# Nanobody variants against a YchJ-like NTF2-like domain

Target sequence: MEKCPCGLPNSYEACCGVFHNSFKHAPTAALLMRSRYAAYVLGKIDYLWETTHVSTRHFHDKVSMKQWAEQSTWLQLQILEVGTQKVRFKAFYLDEKGQNQTHHEASNFVYEAGKWYYVDGIFL

Starting nanobody sequence: EVQLVESGGGLVQPGGSLRLSCAASGFTISDHYMSWVRQAPGKGLEWIGRIKNTGNIAYNPSLKSLVTISRDNSKNTLYLQMNSLRAEDTATYYCARINFVTGTNIRNAFGYWGQGTTVTVSS

Structure prediction before any mutation:
Amino acid sequence: MEKCPCGLPNSYEACCGVFHNSFKHAPTAALLMRSRYAAYVLGKIDYLWETTHVSTRHFHDKVSMKQWAEQSTWLQLQILEVGTQKVRFKAFYLDEKGQNQTHHEASNFVYEAGKWYYVDGIFL
Amino acid sequence: EVQLVESGGGLVQPGGSLRLSCAASGFTISDHYMSWVRQAPGKGLEWIGRIKNTGNIAYNPSLKSLVTISRDNSKNTLYLQMNSLRAEDTATYYCARINFVTGTNIRNAFGYWGQGTTVTVSS
């Protein structure tokens, strides 16, 4: 895959693929967020589950994550604001009816035991 | 170099069927989202459907009963089967690869596509 779906210029294998294949952990909240978006694009549901913090994981389930990932035709990720533990972004996609949708979120992350985790977010 | 070459178009009678092919080179089609689009004379682009890297398929609801998308990964080839064709299905048919970094809607998201193959439905 010549360019990573996350929007960075490197190949998937040299970018989010490094995180998805467990060669290393995402070193920042922003890179974790990009790698989770790429996981939705490519159907890497176990990665989404494993990188969701245990304190909020019970609000999610793998079936719902998989359904949204599969139903959506993912088009582009735009990063709007980046902080140490916060990332605001838009994800553009087509829904299952082929209609344009935008997911706008201000997301919170934590670093624990050497790994970044997604905690929660405010949908905008 | 990424290339997409459509074939299988031509003249067909109303009620007829055609299978279009899209031979891909320079990349592996099963690693990407692949799509079919068409453009009738004097009209804009119309999205037909797409197949994901995972094999999951979605169709334009208005065309779903008329078309079937498939691929043969061993031949690196995408297919569009069209049945019960009508004069309004006359168009140039394109296969395309979604480029995940270039667009916020389907029309702007195609980074690579072929020259197209023309289907004419006429009695």
């Amino acid at each position: 895959m010549e360019k990573c779906p996350c929007g960075l210029p490197n190949s998937y294998e040299a970018c989010c693929g490094v995180f998805h294949n467990s060669f290393k952990h995402a070193p920042t909240a922003a890179l974790l967020m990009r790698s989770r978006y790429a996981a939705y694009v490519l159907g890497k549901i176990d990665y989404l589950w494993e990188t969701t913090h245990v304190s909020t994981r019970h609000f999610h389930d793998k079936v719902s994550m998989k359904q949204w990932a599969e139903q959506s035709t993912w088009l582009q990720l735009q990063i709007l604001e980046v902080g140490t533990q916060k990332v605001r972004f838009k994800a553009f996609y087509l829904d299952e009816k082929g209609q344009n949708q935008t997911h706008h979120e201000a997301s919170n992350f934590v670093y624990e035991a050497g790994k970044w985790y997604y905690v929660d977010g405010i949908f905008l | 170099e990424v290339q997409l070459v459509e074939s299988g178009g031509g003249l067909v009678q109303p009620g007829g069927s055609l299978r279009l092919s899209c031979a891909a080179s320079g990349f592996t089609i099963s690693d990407h989202y692949m799509s079919w689009v068409r453009q009738a004379p004097g009209k804009g682009l119309e999205w037909i459907g797409r197949i994901k890297n995972t094999g999951n398929i979605a169709y334009n609801p208005s065309l779903k009963s008329l078309v079937t998308i498939s691929r043969d990964n061993s031949k690196n080839t995408l297919y569009l089967q069209m049945n019960s064709l009508r004069a309004e299905d006359t168009a140039t048919y394109y296969c395309a690869r979604i480029n995940f970094v270039t667009g916020t809607n389907i029309r702007n998201a195609f980074g690579y596509w072929g020259q197209g193959t023309t289907v004419t439905v006429s009695s």

The target was a YchJ-like middle NTF2-like domain-containing protein from Bacteroidota, and the binder was a 123-residue nanobody (VHH). Every structure and binding outcome here was computed rather than measured. Numbering is sequential along each chain, with no antibody scheme applied.

The site spanned helices, strands and loops. In the starting model, binder Tyr33 lay against target Val41, Thr73 and Trp74 and hydrogen-bonded to the Val41 backbone. The binder's CDR2 made further hydrogen bonds to the target backbone through Arg50, Lys52 and Asn53. From CDR3, Arg97 formed a salt bridge with target Glu2, while other residues of the loop met target Pro5, Val41, Gln76, Phe92 and Leu94. Framework residues Trp47 and Pro61 rested on target Gly98 and Lys97, respectively.

## CDR3 and the nonpolar patches

The first candidate changed binder isoleucine 106 to leucine. With this mutation, the prediction was that the starting design would be roughly matched as a binder. Both side chains rested against target Leu94. The two are isomers that differ only in where they branch, so this contact probably tolerated either nonpolar shape. The mutation was not carried forward, and the starting design remained the best so far.

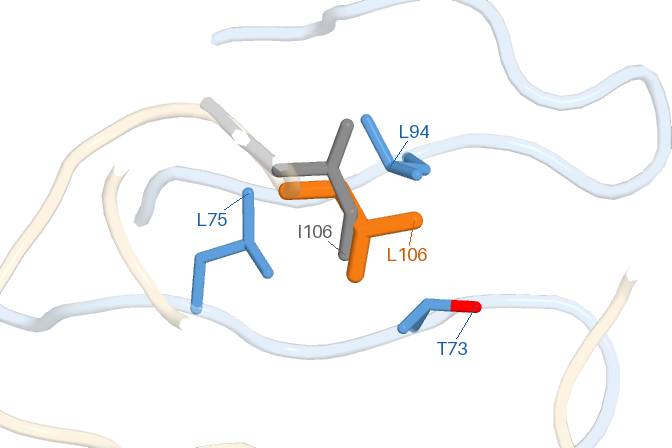
Binder isoleucine 106 to leucine, with the old side chain in gray, the new one in orange, and target Thr73, Leu75 and Leu94 in blue. Each close-up shows one of several predicted models, with close polar atoms joined by dashes; the text follows the consensus of the predictions, so the two can differ.

A candidate combining aspartate 31 to asparagine, in CDR1, with phenylalanine 100 to leucine, in CDR3, was compared with the starting design. Its predicted binding was judged far worse. Binder Asp31 had only grazed target Met1, whereas Phe100 had lain against target Pro5 and Val41. The variant could not be placed on the target with confidence, so its new contacts were unknown. Aromatic rings often stack well on proline, which made the lost ring a plausible cause, but neither mutation was tested alone.

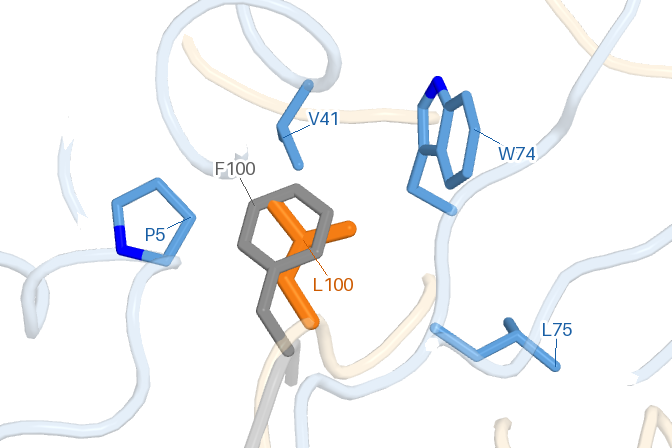
Binder phenylalanine 100 to leucine, beside target Pro5, Val41, Trp74 and Leu75.

The glycine 103 to leucine variant was predicted to be a much weaker binder than the starting design. Binder Gly103 had sat at the edge of contact with target Leu75 and Gln76, and the leucine version gave no reliable model of the complex. Glycine fits tight spaces and adopts backbone angles that are costly for other residues. A leucine may therefore have crowded the target strand or distorted CDR3.

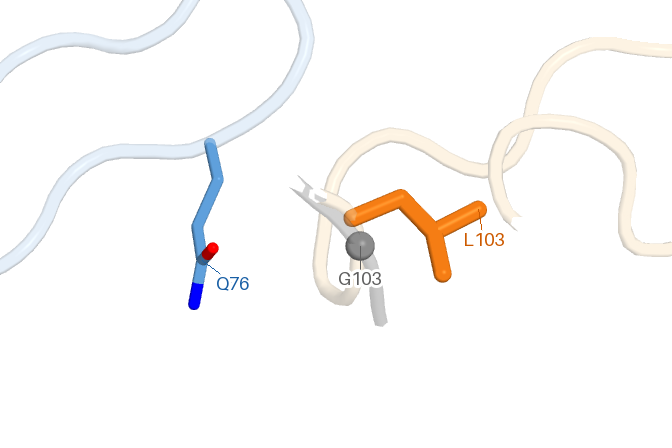
Binder glycine 103 to leucine, next to target Gln76.

Another candidate paired phenylalanine 100 to proline with isoleucine 106 to leucine. The computed verdict was that the pair seemed to hurt binding. The original side chains had met target Pro5 and Val41, and target Leu94, respectively, but the variant's placement was uncertain. Since Leu106 alone had made little difference, the proline was the likelier cause. It removed the aromatic ring and would also have restricted the loop's backbone.

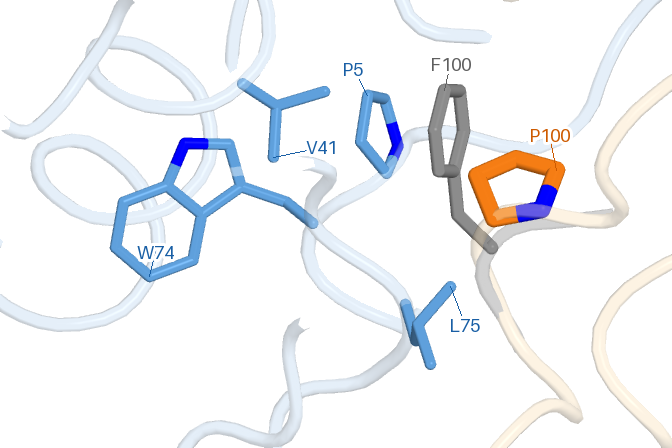
Binder phenylalanine 100 to proline, with target Pro5, Val41, Trp74 and Leu75.

Binding was modelled for asparagine 99 to valine, which hurt it badly. Binder Asn99 had made only glancing contact with target Leu75, and no trustworthy arrangement emerged for the valine. So light a contact did not explain the loss. The asparagine may have helped to shape CDR3 in a way that a nonpolar, beta-branched residue could not. The starting design was still the best so far.

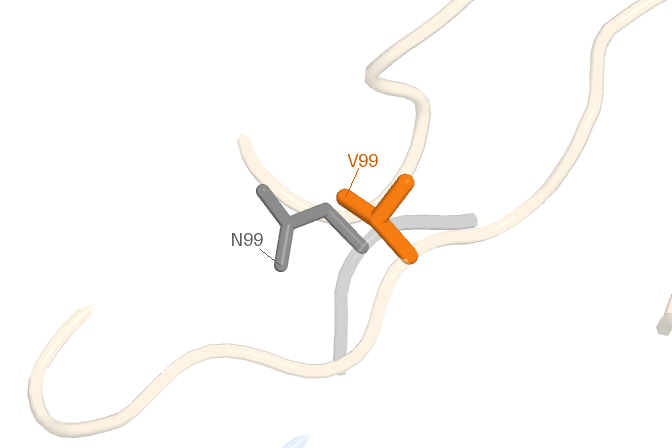
Binder asparagine 99 to valine, with no target residue close enough to be drawn.

For the binder carrying both phenylalanine 100 to tryptophan and isoleucine 106 to leucine, predicted association with the target was favored over the starting design. Trp100 kept the contacts with target Pro5 and Val41, while Leu106 only brushed the target's Leu75, Leu94 and Asn100. Elsewhere, framework Trp47 gained contact with target Lys97.

The leucine had been neutral alone, which pointed to the tryptophan, although a joint effect remained possible. Its larger ring system could plausibly cover more of the nonpolar patch. Both mutations were carried forward into the new best design so far.

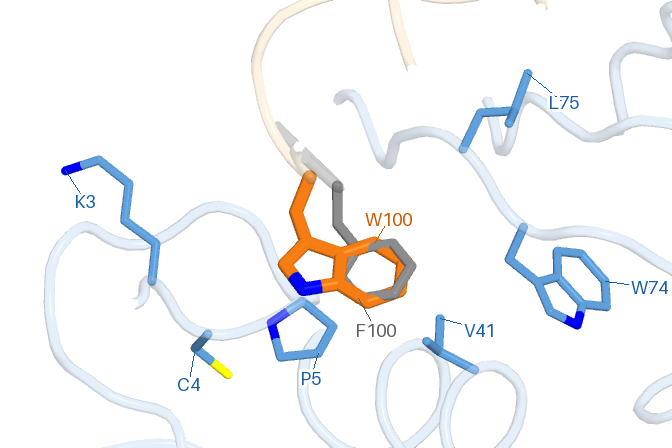
Binder phenylalanine 100 to tryptophan, among target Lys3, Cys4, Pro5, Val41, Trp74 and Leu75.

## The helix end at target Glu70 and the adjoining strand

The next candidate changed lysine 52 to histidine in CDR2. If this mutation went ahead, the best design so far was expected to remain the better binder by a wide margin. Binder Lys52 had hydrogen-bonded to the backbone of target Ala69, Glu70 and Ser72, where a helix ends. Exposed carbonyl oxygens at such a site suit a positive amine on a long, flexible chain. Histidine is shorter and mostly uncharged, and probably could not play that part, though the model was too uncertain to show its contacts.

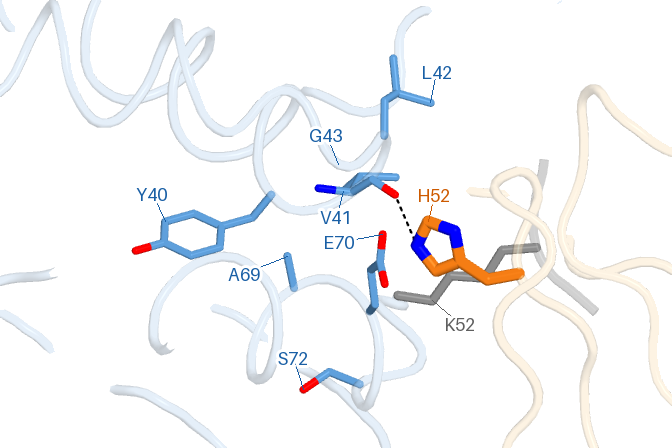
Binder lysine 52 to histidine, with target residues including Val41, Leu42, Ala69, Glu70 and Ser72.

Glycine 103 to leucine was then assessed in the binder that carried Trp100 and Leu106. Its computed binding was judged far worse than that of the best design so far. The glycine had again been just within reach of target Leu75 and Gln76, and the leucine again left the complex without a dependable geometry. The same result in both backgrounds suggested that this part of CDR3 needed glycine's small size or flexibility.

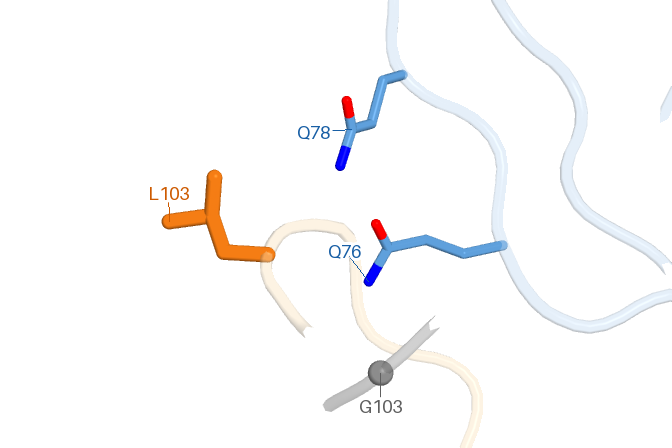
Binder glycine 103 to leucine, with the variant laid onto the earlier design's pose near target Gln76 and Gln78.

The lysine 52 to alanine variant was modelled as a far weaker binder than the best design so far. An alanine side chain cannot hydrogen-bond to the backbone of target Ala69, Glu70 or Ser72, and the variant found no convincing position on the target. Because a small replacement had fared poorly along with histidine, crowding alone was an unlikely explanation. Loss of the lysine's reach and charged amine fitted both results, and Lys52 stayed.

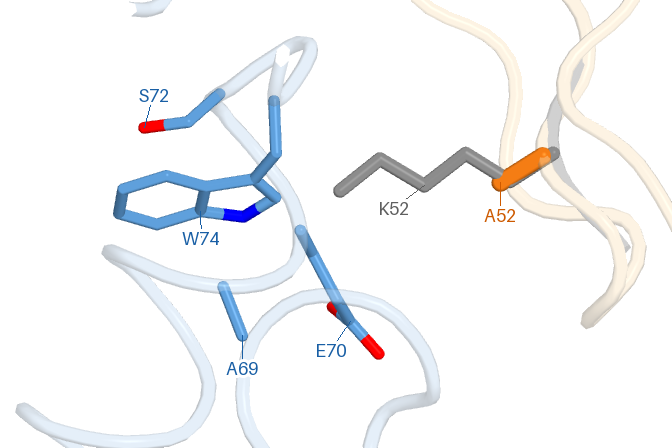
Binder lysine 52 to alanine, facing target Ala69, Glu70, Ser72 and Trp74.

## The rim and contact face of CDR3

One candidate changed binder arginine 107 to glutamate. According to the prediction, this seemed to help binding. Neither side chain held a consistent contact with the target, but the backbone of binder Gly103 gained a hydrogen bond to target Gln76. The charge reversal may have shifted the loop or altered longer-range electrostatics, although direct contacts did not establish a cause. Glu107 joined Trp100 and Leu106 in the best design so far.

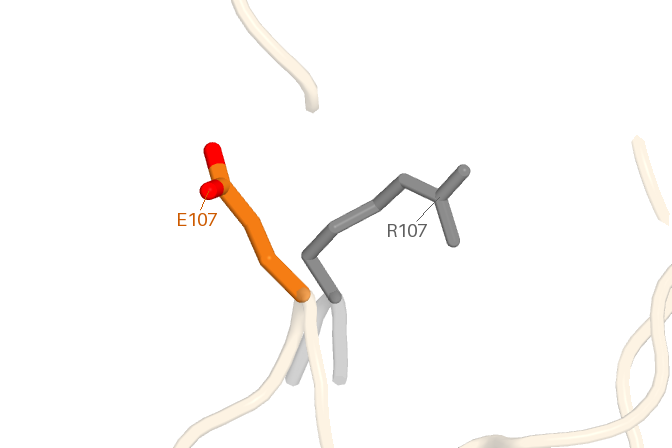
Binder arginine 107 to glutamate, with no target residue near enough to appear.

Binding was computed for tryptophan 100 to phenylalanine together with asparagine 105 to serine, which hurt it relative to the best design so far. Either aromatic residue lay against target Pro5 and Val41, and either residue at 105 only skimmed the target's Leu75 and Asn100. The unchanged partners offered no explanation. A smaller ring may have buried less surface, but this candidate could not separate the two mutations, and neither was kept.

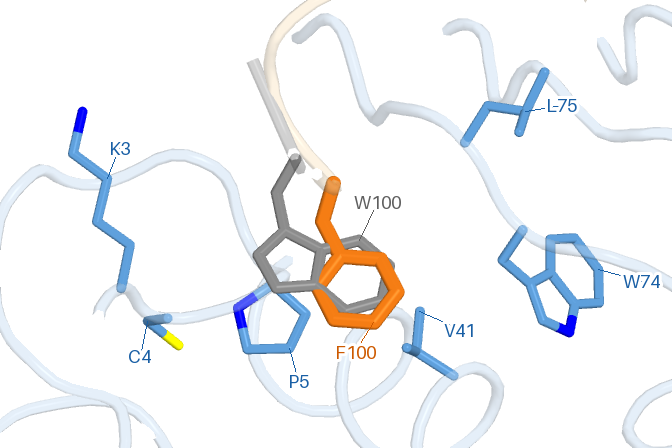
Binder tryptophan 100 to phenylalanine, beside target Lys3, Cys4, Pro5, Val41, Trp74 and Leu75.

For the binder carrying threonine 102 to tyrosine, association was predicted to be favored over the best design so far. Like the threonine, Tyr102 made only marginal contact with target Gln76. The differences lay elsewhere: binder Val101 gained contact with target Lys3 and binder Phe110 with target Thr73, while the hydrogen bond from binder Gly103 to target Gln76 disappeared.

The tyrosine may thus have acted by changing how CDR3 settled on the surface, and the Gly103 bond was apparently dispensable. Tyr102 was carried forward.

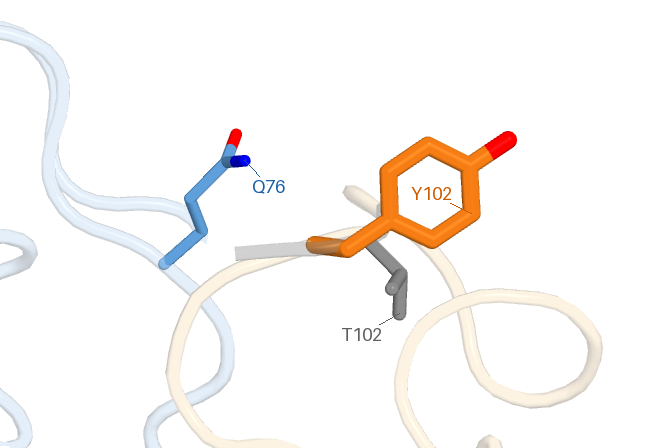
Binder threonine 102 to tyrosine, next to target Gln76.

Tryptophan 100 to phenylalanine was then tried alone. If it were adopted, the best design so far was predicted to be much the better binder. In this background, Trp100 lay against target Met1, Pro5, Val41 and Leu42. Phe100 kept Pro5 and Val41 and met target Trp74, but gave up Met1 and Leu42. Binder Phe110 also lost its contact with target Thr73, although binder Leu106 gained a backbone hydrogen bond to target Asn100.

This comparison isolated the tryptophan's contribution and suggested that its broader ring spanned the patch more completely. Trp100 was retained.

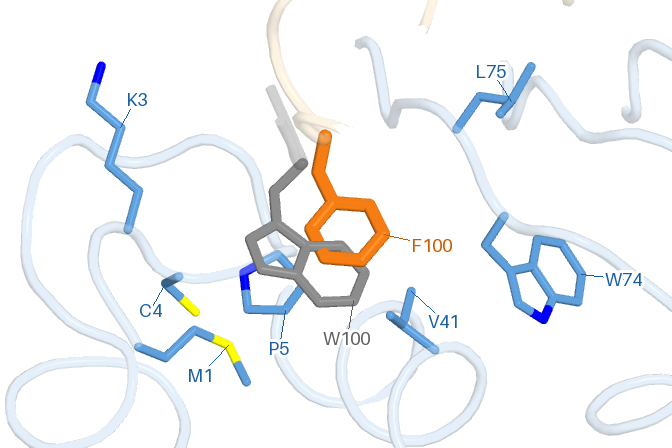
Binder tryptophan 100 to phenylalanine, with target residues including Met1, Pro5, Val41 and Trp74.

## The strands bearing target Phe92 and Thr73

The threonine 104 to leucine variant was weighed against the best design so far, and its predicted binding was judged far worse. Binder Thr104 had rested on target Phe92. Leu104 kept that partner and also reached target Gln76, so added contact did not bring a better result. The larger side chain may have sat poorly beside the polar glutamine, or the loop may have depended on threonine's hydroxyl and branching. The threonine stayed.

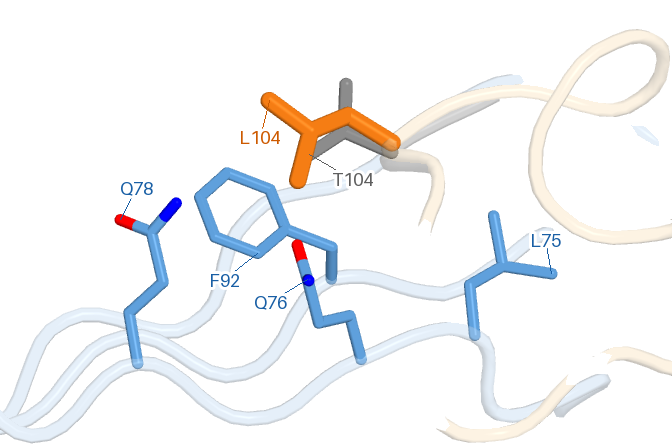
Binder threonine 104 to leucine, near target Leu75, Gln76, Gln78 and Phe92.

The arginine 50 to glutamine variant was expected to be a much weaker binder than the best design so far. From CDR2, Arg50 had hydrogen-bonded to the backbone of target Glu70 and to target Thr73, while also lying against that threonine. The glutamine version yielded no reliable complex. Glutamine can donate hydrogen bonds, but it is shorter and neutral, and probably could not bridge the helix end and the strand. The mutation was dropped.

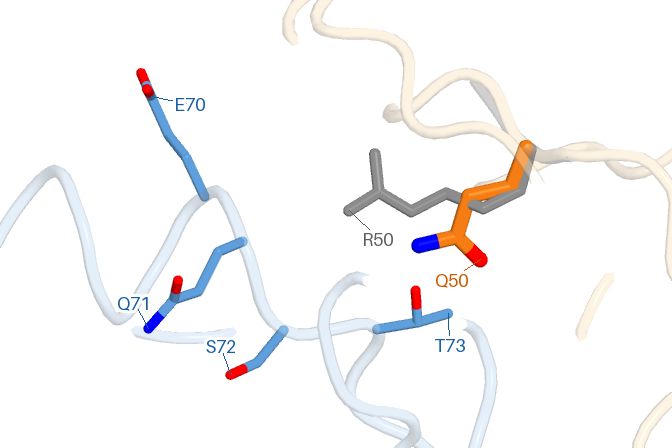
Binder arginine 50 to glutamine, with the variant laid onto the earlier design's pose beside target Glu70, Gln71, Ser72 and Thr73.

## The whole interface

The best design overall carried phenylalanine 100 to tryptophan, threonine 102 to tyrosine, isoleucine 106 to leucine and arginine 107 to glutamate, all in CDR3. Its predicted binding was far better than that of the starting design, and its interface was modelled with confidence.

Final nanobody sequence: EVQLVESGGGLVQPGGSLRLSCAASGFTISDHYMSWVRQAPGKGLEWIGRIKNTGNIAYNPSLKSLVTISRDNSKNTLYLQMNSLRAEDTATYYCARINWVYGTNLENAFGYWGQGTTVTVSS

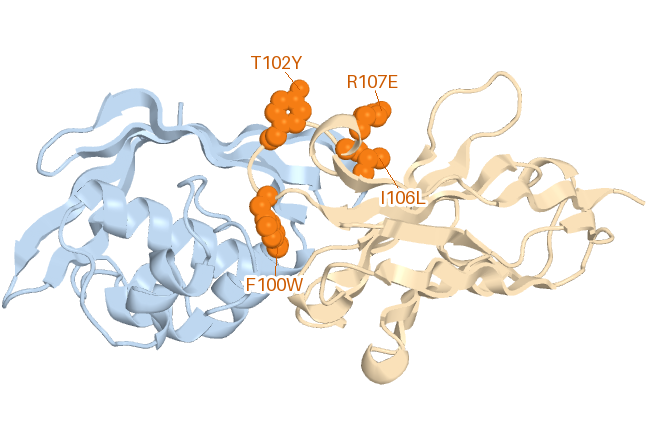
The whole final complex, with the target in pale blue, the binder in pale orange, and the side chains that differ from the start as orange spheres.

The predictions favored long, positively charged hydrogen-bond donors at binder positions 50 and 52, with arginine and lysine facing the target backbone around Glu70. They also favored a large aromatic residue at binder position 100, where tryptophan covered target Met1, Pro5, Val41 and Leu42. Binder Tyr33, Asn53 and Arg97 made the same contacts in the starting and final models, but were never varied.

Elsewhere in CDR3, the models preferred Asn99, Gly103 and Thr104 to the replacements tried, and accepted either isoleucine or leucine at 106 against target Leu94. Tyr102 and Glu107 were favored despite little or no direct contact, probably through indirect effects. The changes to avoid, on these predictions, were shorter, uncharged residues at 50 or 52, a smaller side chain at 100, valine at 99, and leucine at 103 or 104.